The starting design is a nanobody that sits against a bacterial BolA family transcriptional regulator, with its CDR loops across the target's strands and its framework against a helix.

Target sequence: MMEPAAVQALIQAKIPDSLAIVADEAGDKEHFSADVISPSFEGLSRIQQHQLVYKALDGLVGGAIHALALRTWTPSRWASRA

Starting nanobody: QVQLVESGGGLVQAGGSLRLSCAASGATFSSLIMTWFRQAPGKEREFVAAVNQDGISTTYLPSVKGRFTISRDNAKNTVYLQMSSLKPEDTAVYYCGGLKPNYYSLRDVKEYWGQGTQVTVSS

Modelled complex:
Amino acid sequence: MMEPAAVQALIQAKIPDSLAIVADEAGDKEHFSADVISPSFEGLSRIQQHQLVYKALDGLVGGAIHALALRTWTPSRWASRA
Amino acid sequence: QVQLVESGGGLVQAGGSLRLSCAASGATFSSLIMTWFRQAPGKEREFVAAVNQDGISTTYLPSVKGRFTISRDNAKNTVYLQMSSLKPEDTAVYYCGGLKPNYYSLRDVKEYWGQGTQVTVSS
Repeated sequence: MMEPAAVQALIQAKIPDSLAIVADEAGDKEHFSADVISPSFEGLSRIQQHQLVYKALDGLVGGAIHALALRTWTPSRWASRA
Repeated sequence: QVQLVESGGGLVQAGGSLRLSCAASGATFSSLIMTWFRQAPGKEREFVAAVNQDGISTTYLPSVKGRFTISRDNAKNTVYLQMSSLKPEDTAVYYCGGLKPNYYSLRDVKEYWGQGTQVTVSS
């Protein structure tokens, strides 16, 4: 089981140009939600952005990170969020 | 309770350098993700850079990567933006930001902002 801060650090290690903000909203240290911001998402569809994150975390989601619900952001979309 | 105060702005010629500082008070600085945003007249606020709580993980607006460096000194409760190779299009008010994560709800992440410091790059 992982703490949300450790999941944040792991995502950022695997996607070095990213910022990750992580929560364990279920309180079970198994099901995490994350906002992931990366310039590498520019020009990608939402599906492609999610695939990039899951691929970068290959072998970790379903293992150390039991489940991960994503919201992905380009820096420009993040800057203009309400 | 967090207050952020930027300094280091000013007028600089194109190609020059400037270091912005942002001092935090009243808070758990080491728990904040620190950010810089900028806003030019008539434009939307633009993300510039962020650094994680540990000072290692960083991300940048693509147009500033390689020219700007964000860093933090948790002992001094201060975040920096080292700006080099400045261009007239970098002219903006630069805002220091802080994000306090909530590890139980993404909806409850708190944001703190400074008052801004003007950077003007002349050609």

Numbering runs sequentially along each chain, without an antibody scheme. All structures and binding effects here are inferred by computation, not observed.

Binder I33 rests on target L19, while binder L106 in CDR3 lies against target I21, V22, A23, S33 and A34. Framework residues F37 and F47 meet target A79 and P75. Each variant mutates the parent, the best design so far, and is compared with it.

Q: Are N52->S and Y104->R favourable for binding?

A: Yes, the predicted gain is large, and this variant becomes the parent. Position 52 in CDR2 still only grazes the target. In CDR3, R104 replaces a loosely touching tyrosine, hydrogen-bonds to the target's D24 backbone and meets G27. Binder Y60 and K65 also engage target D17. Neither mutation can be credited alone.

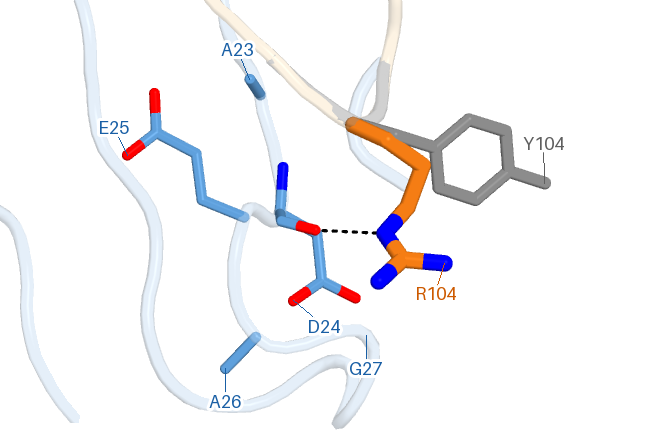
Y104->R beside target D24 and G27, with the old side chain gray, the new one orange and target residues blue. These views use one predicted model apiece and draw its polar contacts as dashes; only those that persist from model to model count as bonds in the text.

Q: What would you anticipate from I33->F with S105->Y?

A: A steep predicted decline. F33 in CDR1 reaches target Q8 as well as L19, while position 105 stays peripheral. Binder T59, Y60 and K65 lose polar contacts with target S18 and D17, so the added bulk may disturb the seating.

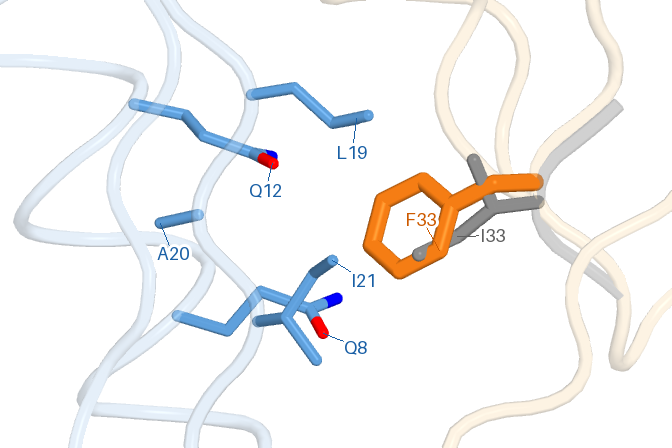
I33->F near target Q8 and L19.

Q: Would S57->A be worth keeping?

A: Yes, predicted binding improves, making this the new parent. Alanine in CDR2 still packs against target Q12 but gives up serine's hydrogen bond to it. Binder T59 trades a bond to the target's S18 backbone for one to D17. These contacts do not clearly explain the gain.

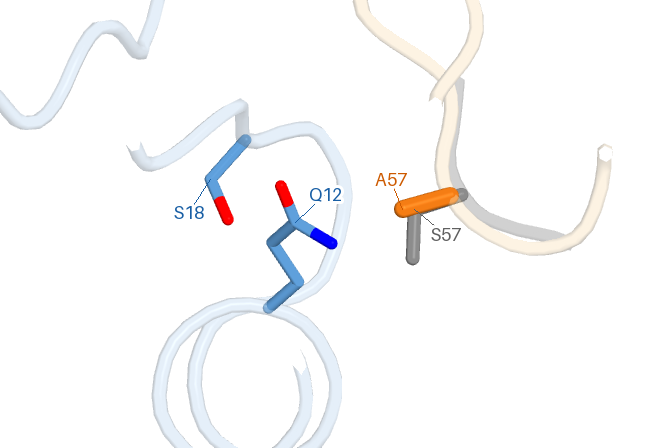
S57->A near target Q12 and S18.

Q: With P101->V, would the binder hold on more firmly?

A: No, about as firmly in the prediction, so the parent stays. Valine in CDR3 packs against target I21, which proline only brushes, without evident benefit.

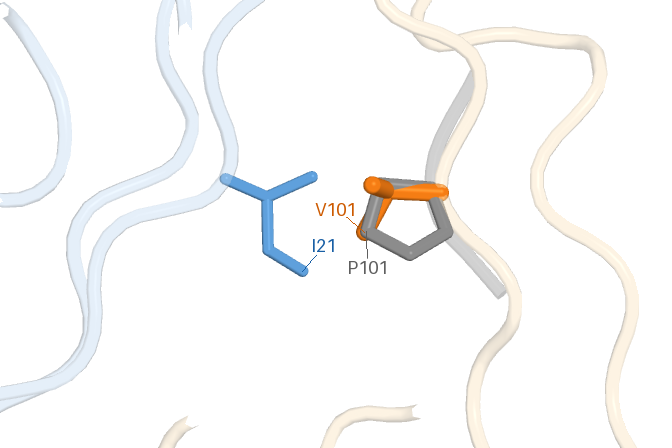
P101->V beside target I21.

Q: What do T59->M and V109->N do to the complex?

A: They are predicted to strengthen it, and both carry forward. In CDR2, methionine forfeits threonine's hydrogen bonds to target D17 but extends the packing from D17 and S18 to L19, I37 and P39. A flexible nonpolar chain plausibly suits that hydrophobic patch, though the pairing leaves credit uncertain. Position 109 touches target I21 only lightly, before and after.

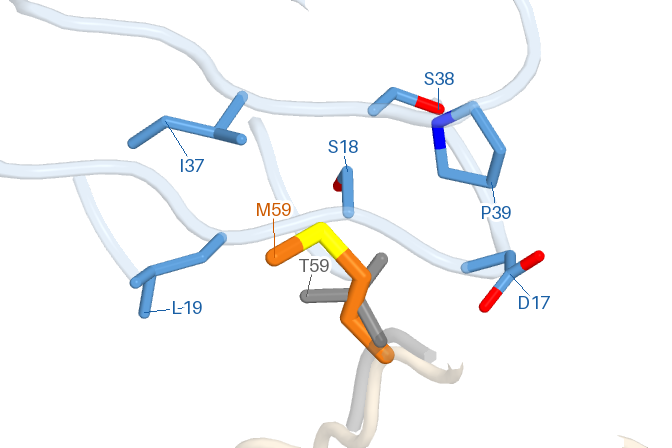
T59->M among target D17, S18, L19, I37 and P39.

Q: Is S52->H with L106->P a favourable change?

A: No, it is predicted to be strongly unfavourable. H52 gains a hydrogen bond to target Q12, but P106 loses leucine's packing on target I21, V22, S33 and A34. Proline has no backbone NH, and the bond to target E25 also disappears. Losing this anchor is the likelier cause.

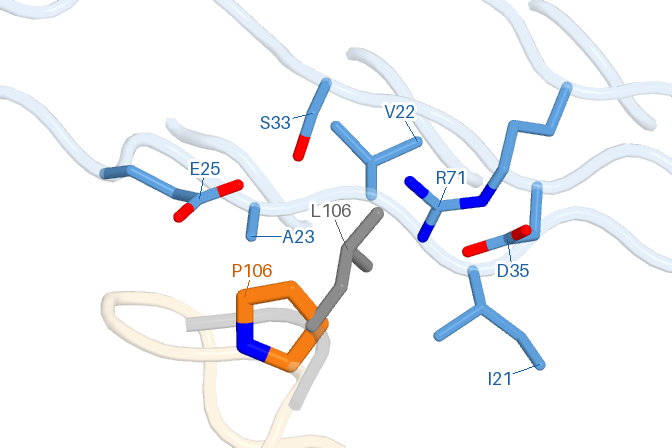
L106->P near target I21, A23, E25 and S33.

Q: What outcome would you expect from N102->L and L106->G?

A: A large drop in predicted binding. Position 102 loses its faint touch on target V22 and A23, and glycine at 106 keeps none of leucine's contacts. This again suggests that CDR3 relies on leucine to grip the strands.

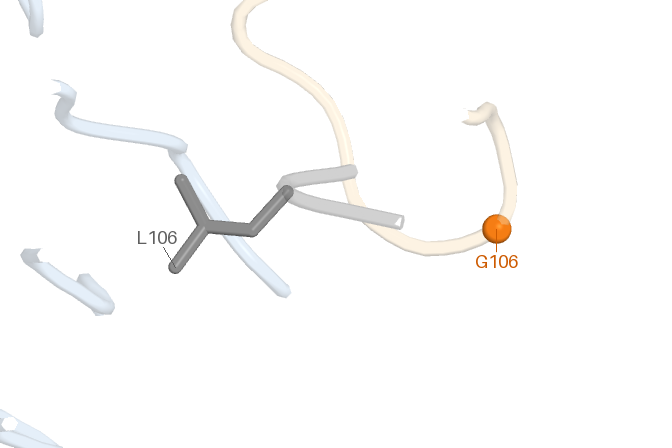
L106->G, with the old binder laid onto the new pose and no target residue near enough to draw.

Q: Is M59->A worth adopting?

A: No, computed binding falls sharply. Alanine keeps target D17 and S18 but cannot reach L19, I37 or P39. As a lone mutation, it shows that the methionine side chain matters, probably by covering that patch.

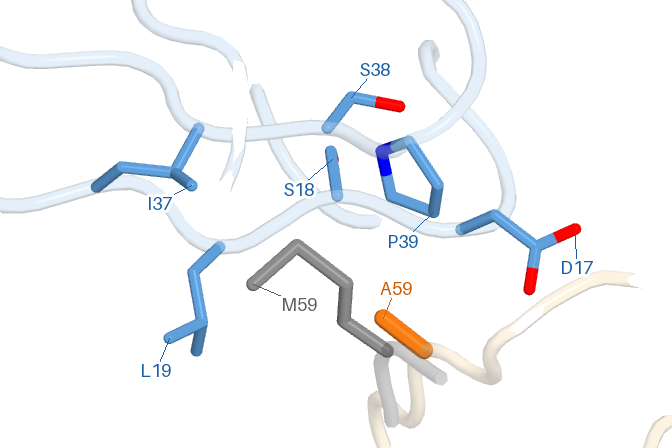
M59->A facing target L19, I37 and P39.

Q: Would I33->A give a firmer hold?

A: No, the modelled hold is far weaker. Position 33 leaves target L19 for I21 as the pose shifts, and binder Q53, Y60 and P62 lose their contacts with target Q8, D17 and P39. Isoleucine's fit against L19 seems to help position the whole nanobody.

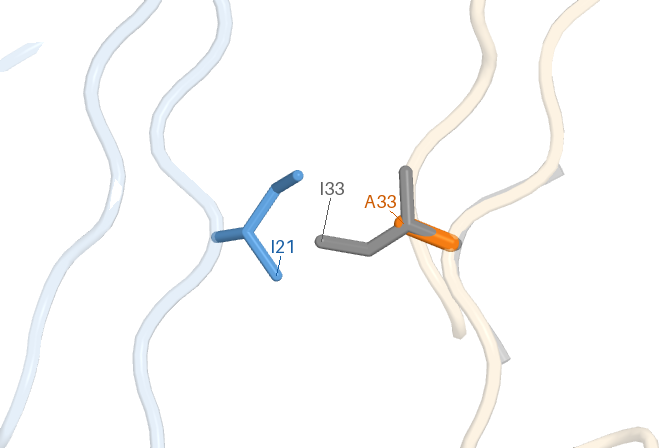
I33->A near target I21, with the old binder laid onto the new pose.

Q: How do A57->S and N102->S affect the complex's strength?

A: Nothing notable is predicted, and the parent is retained. S57 packs against target Q12 as alanine does, while position 102 drifts out of contact. Binder R107 gains a salt bridge to target E25 as binder L106 loses its backbone bond there, perhaps an even trade.

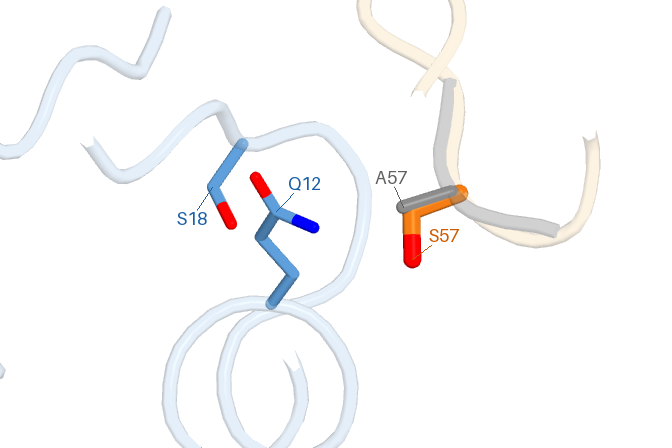
A57->S near target Q12 and S18.

Q: Could you say whether I33->M with L106->W is favourable?

A: It is predicted to be unfavourable. M33 keeps contact with target L19. W106 retains the backbone bond to target E25 but leaves leucine's site for D35 and R71, suggesting the ring is too large to fit. Binder F37 and F47 also lose target W78.

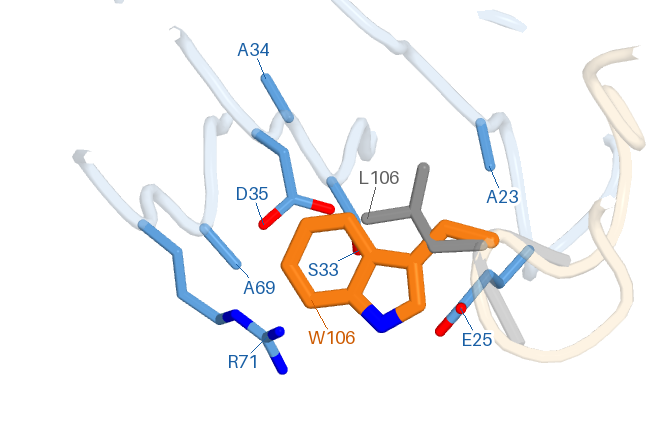
W106 from L106->W near target E25, D35 and R71.

Q: If you tried A50->M and S52->T, what would you anticipate?

A: A predicted decline. In CDR2, M50 packs against target L19, which alanine scarcely reaches, and position 52 still just grazes target Q12. Binder Q53 loses its hydrogen bond to target Q8, so extra bulk here may displace the loop.

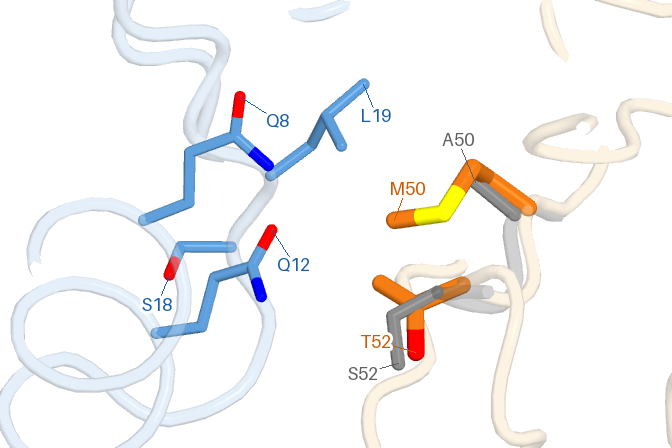
A50->M and S52->T near target Q8, Q12 and L19.

Q: Would Q53->T and M59->D be worth keeping?

A: No, predicted binding is far worse, and no reliable pose emerges. The parent uses Q53 to bond with target Q8 and M59 to cover the hydrophobic patch. Aspartate would plausibly suit neither that patch nor the acidic target D17, but the shortened residue 53 may contribute too.

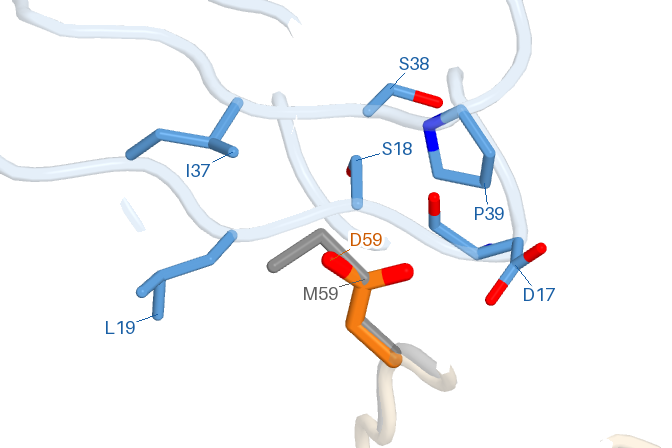
M59->D near target D17, L19 and I37, with the variant laid onto the parent's pose.

Q: Would S52->H with R104->Y tighten the hold?

A: No, it is expected to loosen. H52 bonds to target Q12 and the S18 backbone, but binder Q53 and A57 lose target Q8 and Q12. Y104 packs against target D24 without arginine's hydrogen bond. Histidine may be gaining contacts at its neighbours' expense.

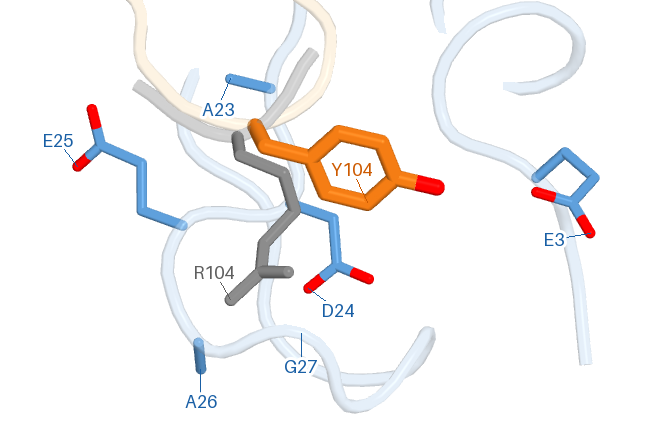
R104->Y near target D24 and G27.

Q: What do M59->K and S105->F do to binding strength?

A: They greatly weaken it in the prediction, leaving no trustworthy pose to inspect. Lysine would bring charge to methionine's hydrophobic patch, and phenylalanine adds bulk where serine skims target A23 and E25. Either could be responsible.

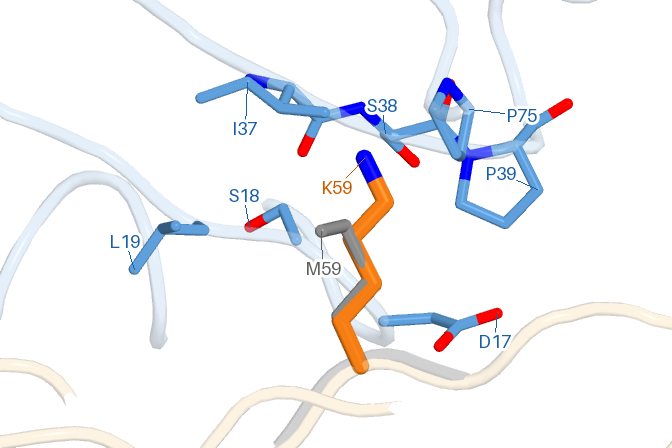
M59->K near target L19, I37 and P39, with the variant laid onto the parent's pose.

Q: Is R104->G favourable for binding?

A: It is predicted to be neutral, and the parent keeps arginine. Glycine loses the bond to the target's D24 backbone and the packing on G27. Those contacts therefore look dispensable, despite arriving with a large gain.

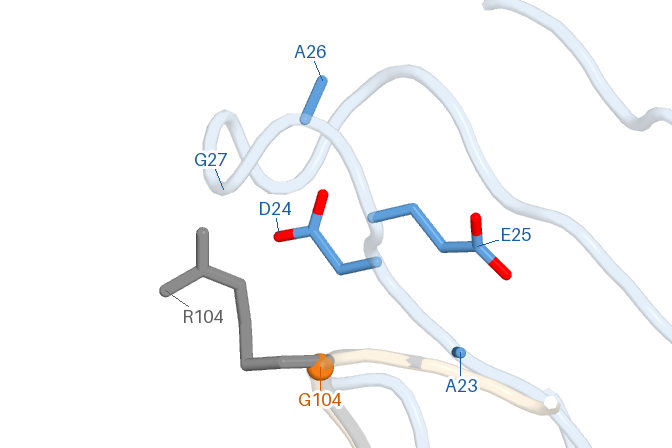
R104->G beside target D24 and G27.

Q: What would you expect from A50->H with S105->V?

A: Weaker predicted binding. H50 presses on target L19, while position 105 remains marginal. Binder R107 pairs with target D35 but nears the like-charged R71, and binder F37 and F47 lose target W78. Crowding at 50 may pull the framework off the helix.

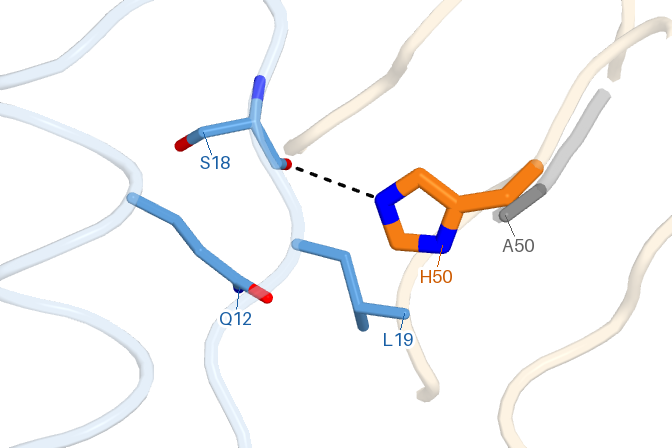
A50->H near target Q12, S18 and L19.

Q: If N109->L were adopted, would it be worth keeping?

A: Not especially, as predicted binding barely changes. Leucine in CDR3 packs against target I21 and W78, but binder L99 loses I21, and binder F37 and F47 lose W78. It appears to replace existing packing without adding to it.

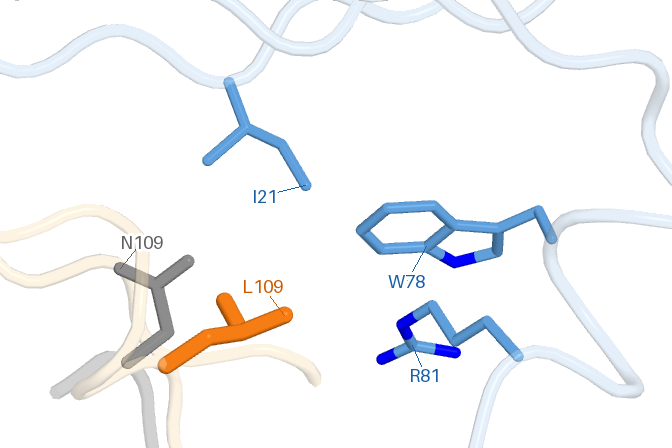
N109->L near target I21 and W78.

The best design, predicted to bind far better than the start and with a confidently modelled interface, carries N52->S, S57->A, T59->M, Y104->R and V109->N.

Final sequence: QVQLVESGGGLVQAGGSLRLSCAASGATFSSLIMTWFRQAPGKEREFVAAVSQDGIATMYLPSVKGRFTISRDNAKNTVYLQMSSLKPEDTAVYYCGGLKPNYRSLRDNKEYWGQGTQVTVSS

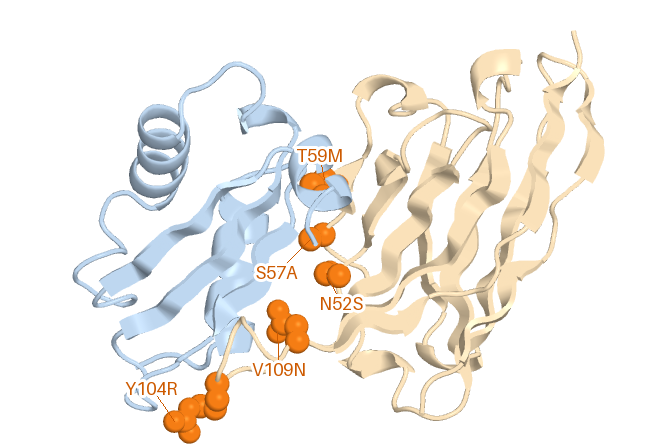
The final complex, with the target pale blue, the binder pale orange and side chains that differ from the start as orange spheres.

For this target, the predictions favour well-fitted nonpolar side chains on its strands: methionine at binder 59 over target L19, I37 and P39, isoleucine at 33 against L19, and leucine at 106 along I21 to A23. The evidence for 106 comes only from paired mutations. Around this core, the best model has binder F37 and F47 on target W78, with polar links from binder Q53 to target Q8 and from binder Y60 and K65 to target D17.

The predictions also favour small residues at binder 50, 52, 57 and 105, while 101, 104 and 109 tolerate some change. They argue against shrinking or enlarging 33 and 106, shortening or charging 59, and adding contacts that displace those already in place.